The target is a DUF2147 domain-containing protein from Lichenihabitans.

Target sequence: MNIRKCLVALAAGYLMTLAPAYAAPKSVIGTWLTEDDAGRIRIELCKPGSDTICGFVVWMKSIKDDDGKIRLDEKNPDTKKRSRQLLGHELILSLKPNEDDRYAGKIYDADNGKSYDVTLWAEEPNEVRVKGCFLHYLCGSQTWKRVTDLAPGQLIGATGQPNGPRRDTE

Starting minibinder sequence: NKFSFFRLIIKKVLKKLVKNVLNGTEEEVRDYIKEFLKEIGGSGKEFDKEDVDEFFEMLMEAREEVKREEEEEEEQ

Modelled complex:
């Protein structure tokens, strides 16, 4: 058996199995542009080996308010956290998987410092749906689109590191 | 310039509701909220002051956005 021919055949087969022709699996892991284009949310496992997901604001269309001041997490219920930048805050608070590959739990709204029940899932490889109901009756949803580029000022560091986003508990 | 992902999720529903009170006073908006909550809550469900206040804040934000959009359409 010719070793060169065998290696070429294995490399070609290996490359074909890695080809883009495979549909990407439906996963909520990744970085997502919000429907209003105002933010990019990085979704990851909350801890290695966990089945819960956490999401962080890693980019904002505007990190400054109308007065040119850096936006802060001013409404956070923990007064010690109110001086933190809004960029990098935890938005998706440890959502747990349920049936049908959907995740349920709380999303944090920094504008009023409150958290709301949502369900989040990957409807398509490059789309996640986020659904919530206020008072069990006022229901709506958004579609967030996967992004694979880097926007100016996007946080790229690991969660908890200086150039990364921050956990709400830390 | 607010950064509110949850309100964005339910924005379309809020915009629909607020059109019923687009030109109402704050008292009229609060009365609308209380009437709406009574209808969805039935006889056994209670909504506290915090629920009404939060709903009011969401509707008033949606109302400002609807009015802004209507002004922009008129200027074009």
């Amino acid at each position: 058996m010719n070793i060169r021919k065998c290696l070429v055949a294995l490399a070609a087969g290996y490359l074909m199995t890695l080809a883009p022709a495979y549909a990407a699996p439906k996963s909520v892991i990744g970085t997502w542009l919000t429907e209003d284009d105002a933010g990019r949310i990085r979704i990851e496992l909350c801890k290695p080996g966990s089945d819960t997901i956490c999401g962080f604001v890693v980019w904002m269309k505007s990190i400054k308010d109308d007065d040119g001041k850096i936006r802060l997490d001013e409404k956070n219920p923990d007064t010690k956290k109110r001086s933190r930048q809004l960029l990098g805050h935890e938005l998706i608070l440890s959502l747990k998987p349920n049936e049908d590959d959907r995740y349920a739990g709380k999303i944090y709204d920094a504008d009023n410092g409150k958290s709301y029940d949502v369900t989040l899932w990957a409807e398509e490889p490059n789309e996640v749906r986020v659904k919530g109901c206020f008072l069990h009756y006022l229901c709506g949803s958004q579609t967030w689109k996967r992004v694979t580029d880097l926007a100016p000022g996007q946080l790229i560091g690991a969660t908890g590191q200086p150039n990364g986003p921050r956990r709400d508990t830390e | 310039n607010k950064f509110s992902f949850f309100r964005l999720i339910i924005k379309k529903v809020l915009k629909k509701l607020v059109k019923n009170v687009l030109n109402g006073t704050e008292e009229e908006v609060r009365d609308y909220i209380k009437e709406f909550l009574k209808e969805i809550g039935g006889s056994g469900k209670e909504f506290d002051k915090e629920d009404v206040d939060e709903f009011f804040e969401m509707l008033m934000e949606a109302r400002e956005e609807v009015k802004r959009e209507e002004e922009e359409e008129e200027e074009q």

Every structure and binding outcome here comes from computation, not measurement.

## Step 1: Positions 2 and 51

What consequence does mutating the binder's lysine 2 to histidine and aspartate 51 to tryptophan have for binding? Predicted binding becomes far weaker.

In the parent sequence, loop residue Lys2 rests against target Asp111, and Asp51 in helix 3 against target Leu135. The variant cannot be placed reliably on the target, so its contacts are unknown. Tryptophan may be too bulky here, but either mutation could be responsible. Both are dropped.

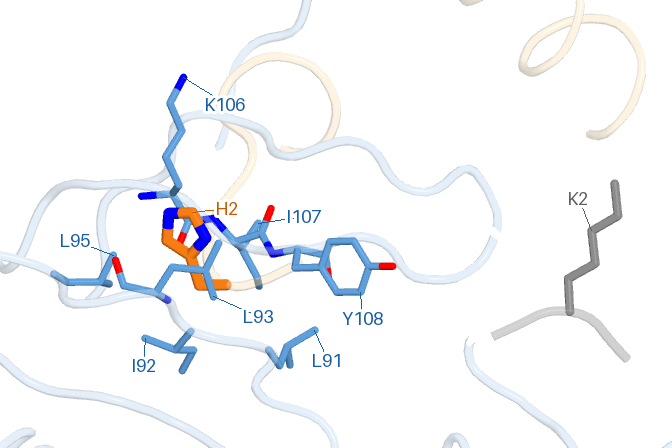
Lysine 2 to histidine, overlaid on the parent pose, with the old side chain gray, the new one orange and target residues, including Leu91, Lys106 and Tyr108, blue. Only one of the repeated predictions is pictured each time, with dashes for its possible hydrogen bonds; the text goes by what most predictions agree on, which may be fewer bonds.

## Step 2: Position 6

Should we expect phenylalanine 6 to tyrosine to leave binding intact, or change it? The prediction leaves it about intact.

Phe6, in helix 1, nestles among target Ile107, Tyr116, Val118, Gly132 and Phe134. Tyrosine keeps the packing with target Ile107, Tyr116 and Val118 and trades the rest for a hydrogen bond to the Phe134 backbone. Either aromatic ring seems to suit this pocket. The parent sequence keeps phenylalanine.

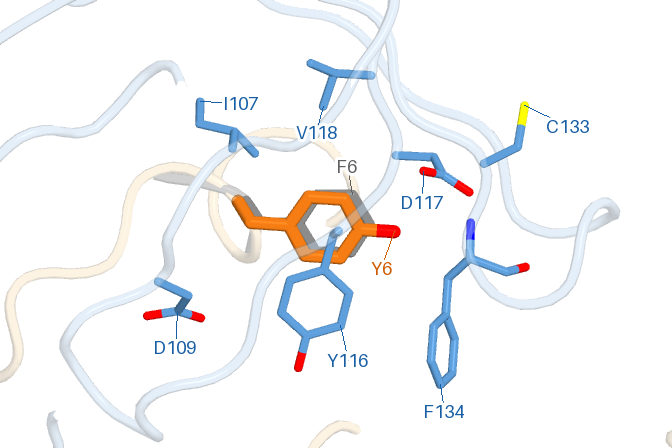
Phenylalanine 6 to tyrosine, beside target Ile107, Tyr116, Val118 and Phe134.

## Step 3: Position 1

What happens to affinity when asparagine 1 to aspartate is introduced? Predicted affinity holds roughly steady.

At the tip of the binder's opening loop, Asn1 hydrogen-bonds to target Asp66 and, through the backbone, to target Arg71. Aspartate lacks the donating amide and keeps only the backbone bond. Meanwhile, binder Lys2 gains a salt bridge with target Asp111 and binder Phe47 meets target Tyr137, without net benefit. Asn1 stays.

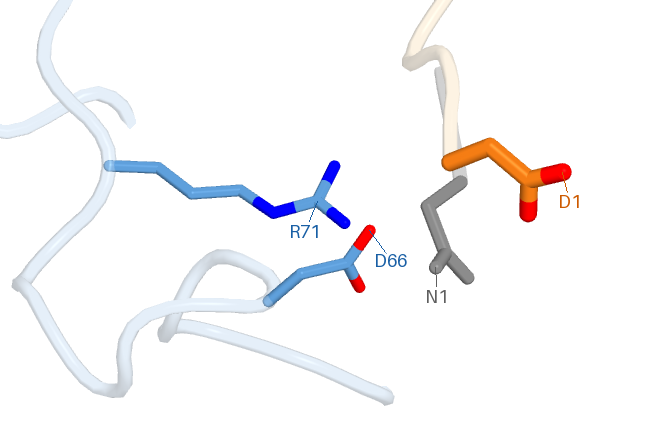
Asparagine 1 to aspartate, near target Asp66 and Arg71.

## Step 4: Position 6 again

Can you tell what phenylalanine 6 to glycine does to affinity? It lowers the predicted affinity.

With the ring gone, Gly6 merely grazes target Asp109. Binder Phe3, Ser4 and Phe5 also lose their contacts with target Leu86, Asp109 and Thr34, respectively, and new contacts elsewhere do not compensate. The likely cost is an emptied hydrophobic pocket, perhaps along with a looser helix 1. The mutation is discarded.

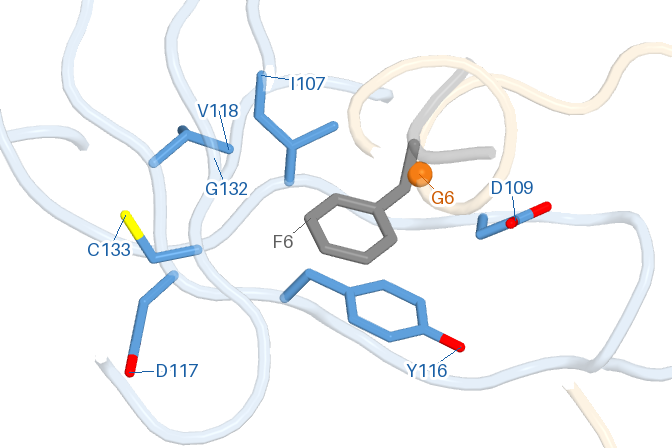
Phenylalanine 6 to glycine, with target Ile107, Asp109, Tyr116 and Val118.

## Step 5: Position 1 again

What consequence does asparagine 1 to glutamine have for binding? Essentially none; computed binding is about the same.

The longer amide only brushes target Asp66 and Arg71, where asparagine forms hydrogen bonds. Together with the aspartate result, this suggests that these bonds at the chain's end contribute little. The parent sequence is retained.

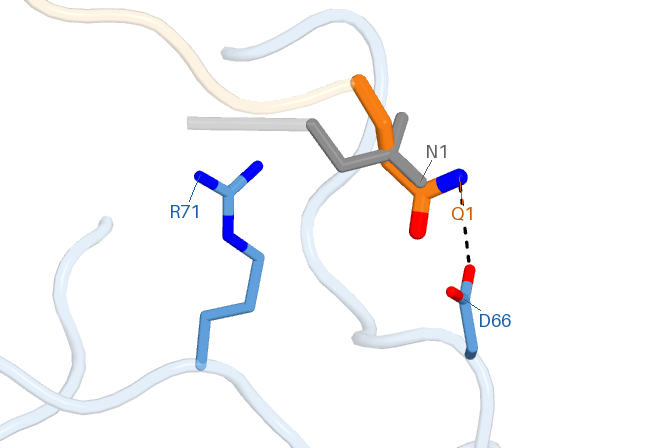
Asparagine 1 to glutamine, near target Asp66 and Arg71.

## Step 6: Positions 5 and 6

Should we expect phenylalanine 5 to histidine and phenylalanine 6 to glutamine to leave binding intact, or change it? They change predicted binding, much for the worse.

Phe5, early in helix 1, lies against target Thr34, Ile41 and Leu91, while binder Phe6 fills its own pocket. No dependable bound arrangement emerges for the variant. Polar side chains probably suit these greasy surfaces poorly, though the two effects cannot be separated. Neither mutation is kept.

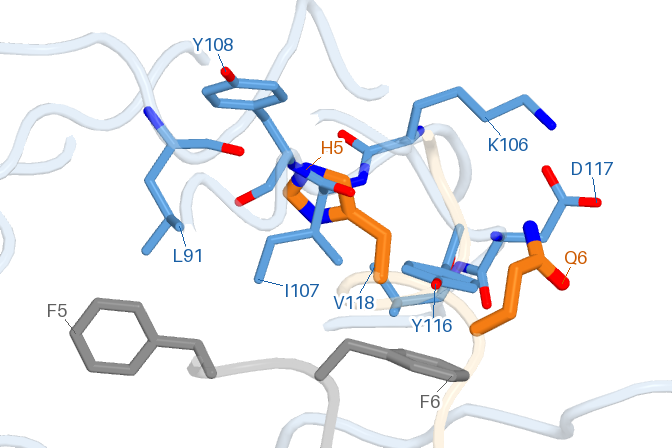
Phenylalanine 5 to histidine and phenylalanine 6 to glutamine, overlaid on the parent pose near target Leu91, Ile107 and Tyr116.

## Step 7: Position 10

What happens to affinity with isoleucine 10 to tryptophan? Modelled affinity falls sharply.

Ile10, in helix 1, touches target Phe134. With tryptophan, the binder's placement becomes uncertain, so there are no trustworthy new contacts to compare. One plausible reading is that the large indole ring has no room. Isoleucine remains.

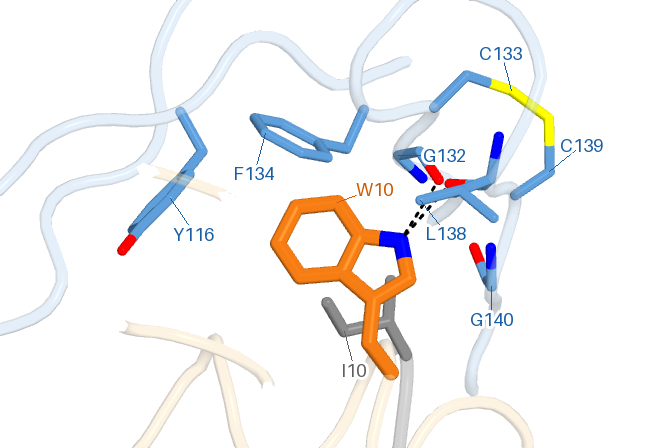
Isoleucine 10 to tryptophan, with target Phe134, Leu138 and Cys139.

## Step 8: Positions 4 and 54

What do serine 4 to aspartate and glutamate 54 to tryptophan do to affinity? They lower the computed affinity greatly.

Loop residue Ser4 hydrogen-bonds to target Asp109 and touches target Asp111. Glu54, in helix 3, forms a salt bridge with target Lys114, hydrogen-bonds to target Tyr116 and leans on target Phe134. The variant yields no credible complex. It puts a negative charge beside acidic residues and removes one beside a lysine, and either could hurt. Both mutations are set aside.

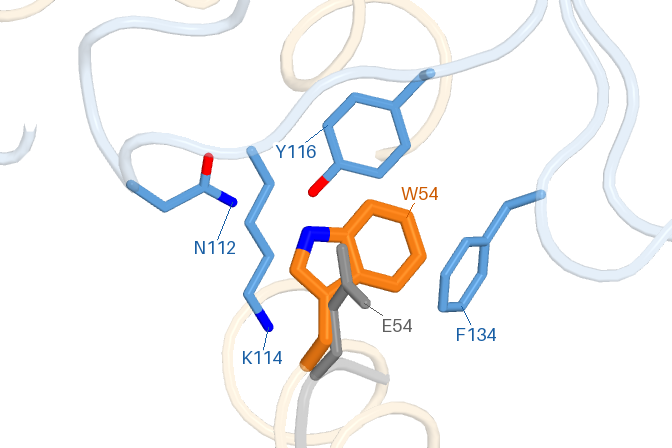
Glutamate 54 to tryptophan, overlaid on the parent pose near target Lys114, Tyr116 and Phe134.

## Step 9: Position 5

What consequence does phenylalanine 5 to valine have for binding? Predicted binding becomes stronger.

Valine keeps the contact with target Leu91 but exchanges target Thr34 and Ile41 for Ile107 and Trp144. Binder Phe3 gains a backbone hydrogen bond to target Asp111 while leaving target Leu86, and binder Arg7 loses its salt bridge to that same aspartate. A smaller side chain that is still hydrophobic may let the start of helix 1 settle more comfortably. Val5 joins the parent sequence.

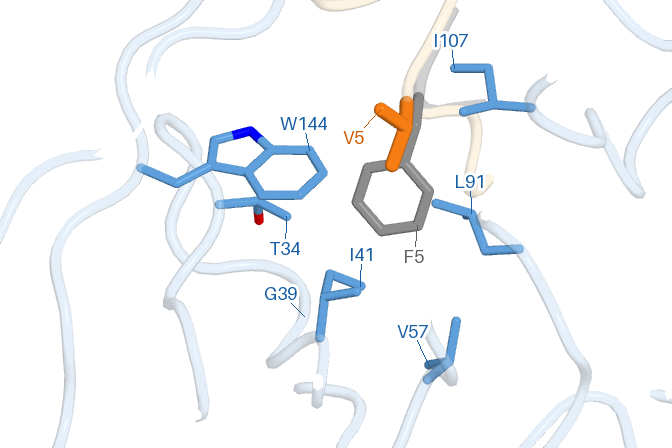
Phenylalanine 5 to valine, among target Thr34, Ile41, Leu91, Ile107 and Trp144.

## Step 10: Positions 40 and 54

Should we expect isoleucine 40 to lysine and glutamate 54 to aspartate to leave binding intact, or change it? They change it for the better, as modelled.

In helix 2, Lys40 lies against target Tyr137 as isoleucine does, and adds a backbone hydrogen bond to it. The shorter Asp54 preserves the salt bridge to target Lys114 and the contact with target Phe134, but gives up the hydrogen bond to target Tyr116. Among other shifts, binder Phe3 regains target Leu86, while binder Ile9 loses its backbone bond with target Ser141.

Conserving the charge at position 54 may matter, but neither mutation can be credited alone. Both are carried forward.

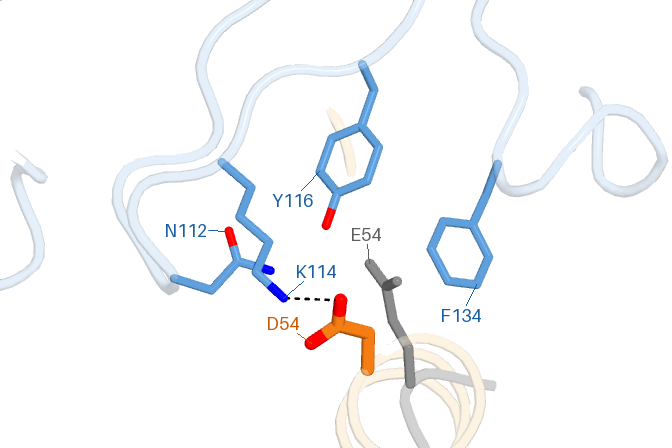
Glutamate 54 to aspartate, beside target Lys114, Tyr116 and Phe134.

## Step 11: Positions 13 and 37

What happens to affinity when valine 13 to proline and leucine 37 to isoleucine are introduced? Expected affinity stays about level.

Pro13, in helix 1, retains valine's contact with target Leu138 and adds target Gly140. In helix 2, Ile37 sits against target Leu135, which leucine hardly reaches. Proline's usual strain on a helix might offset the extra packing, but the contacts do not settle this. Neither mutation is adopted.

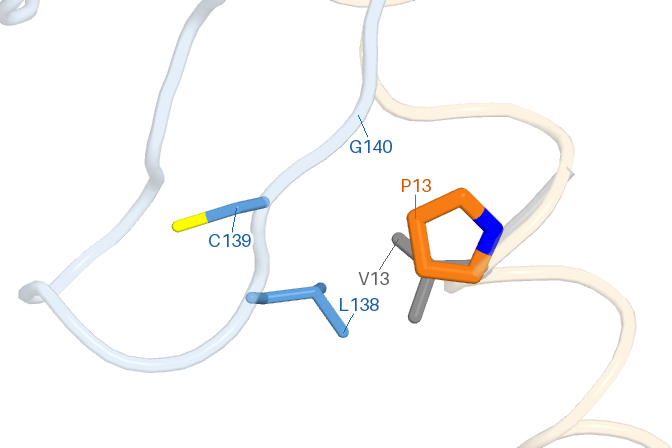
Valine 13 to proline, near target Leu138, Cys139 and Gly140.

## Step 12: Positions 8 and 58

Can you tell what leucine 8 to glutamine and methionine 58 to phenylalanine do to affinity? They raise the predicted affinity.

Leu8, in helix 1, contacts target Asp36 and Gln142, with a backbone hydrogen bond to the latter; glutamine only skims them. In helix 3, Phe58 takes over methionine's contacts with target Tyr116 and Phe134. Binder Phe3 also picks up target His89.

A ring may fit better against aromatic partners, and glutamine may suit polar surroundings better than leucine, but their shares are unknown. Both enter the parent sequence.

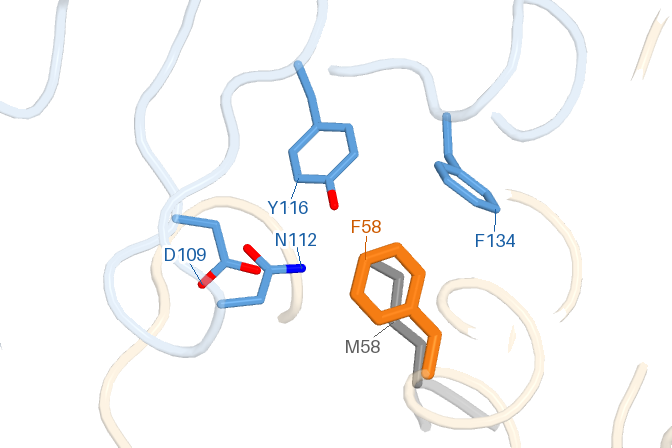
Methionine 58 to phenylalanine, beside target Tyr116 and Phe134.

## Step 13: Position 55

What consequence does phenylalanine 55 to tyrosine have for binding? Computed binding becomes much weaker.

Either ring in this helix 3 position touches target Phe134 and Leu138, and the only contact lost is between binder Phe3 and target Leu86. That hardly explains so large a drop. Possibly the added hydroxyl is buried without a hydrogen-bonding partner. Phe55 stays.

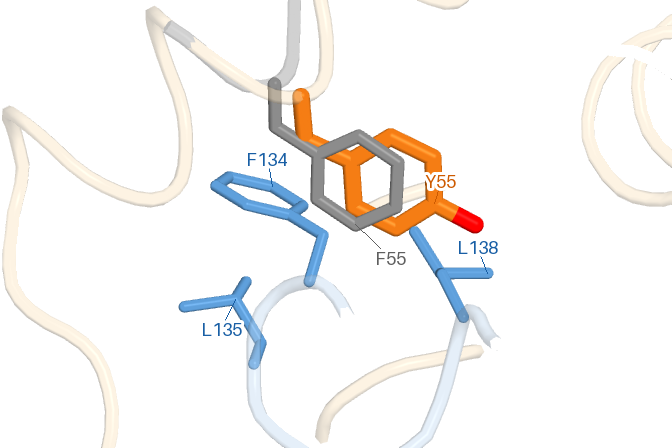
Phenylalanine 55 to tyrosine, with target Phe134, Leu135 and Leu138.

## Step 14: Positions 13 and 37 again

With Gln8 and Phe58 now in the binder, should we expect valine 13 to proline and leucine 37 to isoleucine to leave binding intact, or change it? They leave predicted binding essentially intact.

Pro13 keeps the contact with target Leu138, and Ile37 again moves up to target Leu135. Binder Leu14 replaces binder Phe36 against target Leu138, and binder Asn1 bonds to target Asp66. These look like even exchanges, and the parent sequence is unchanged.

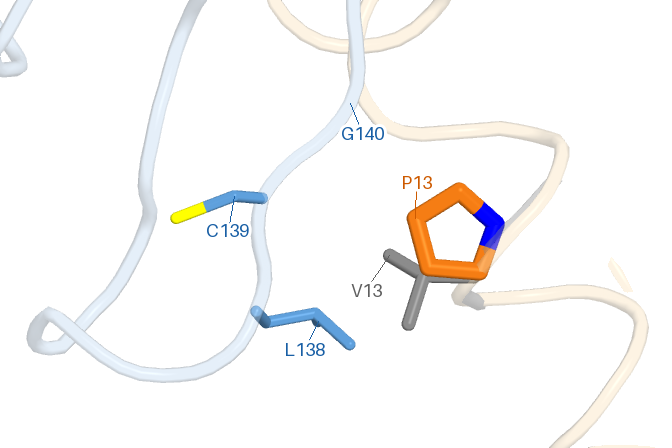
Valine 13 to proline, alongside target Leu138, Cys139 and Gly140.

## Step 15: Positions 36 and 50

What happens to affinity with phenylalanine 36 to tyrosine and glutamate 50 to tyrosine? Predicted affinity falls.

Tyr36, in helix 2, still meets target Leu138. In helix 3, Tyr50 scarcely reaches target Lys114, with which glutamate forms a salt bridge. Binder Arg7 also leaves target Asp109, while binder Asn1 gains a hydrogen bond to target Asp66. The lost charge pair is a plausible cause, although the hydroxyl at position 36 could contribute. Both mutations are rejected.

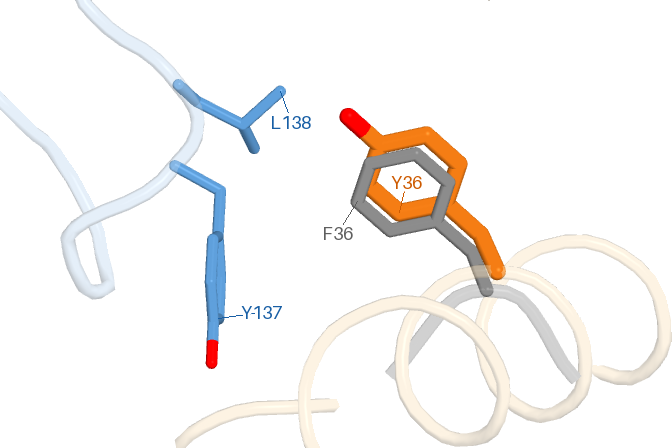
Phenylalanine 36 to tyrosine, near target Tyr137 and Leu138.

## What the predictions favor

The best design carries Val5, Gln8, Lys40, Asp54 and Phe58. It is predicted to bind far better than the starting design, with a confidently modelled interface.

Final sequence: NKFSVFRQIIKKVLKKLVKNVLNGTEEEVRDYIKEFLKEKGGSGKEFDKEDVDDFFEFLMEAREEVKREEEEEEEQ

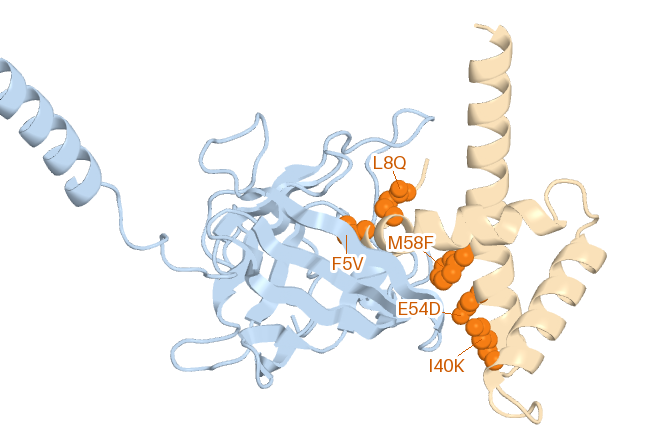
The final complex, with the target pale blue, the binder pale orange and side chains that differ from the start as orange spheres.

The predictions favor a closely fitted hydrophobic interface. They prefer an aromatic ring at binder position 6, against target Ile107 and Tyr116, and a compact valine at position 5, against target Leu91, Ile107 and Trp144. Binder Phe55 and Phe58 both cover target Phe134, while binder Val13, Leu17 and Phe36 gather around target Leu138 and binder Lys40 lies on target Tyr137. Binder Phe3 and Ile9 also pack extensively, though no step tests them.

Among polar contacts, the favored design keeps acidic side chains at positions 50 and 54 facing target Lys114, and serine at position 4 beside target Asp109; the evidence for these comes only from paired mutations. Position 1 tolerates each polar residue tried.

The predictions argue against glycine at position 6, tryptophan at 10 and tyrosine at 55. They also disfavor polar residues at 5 and 6 together, and every tested pair that swaps an acidic residue at 50, 51 or 54 for a large aromatic one.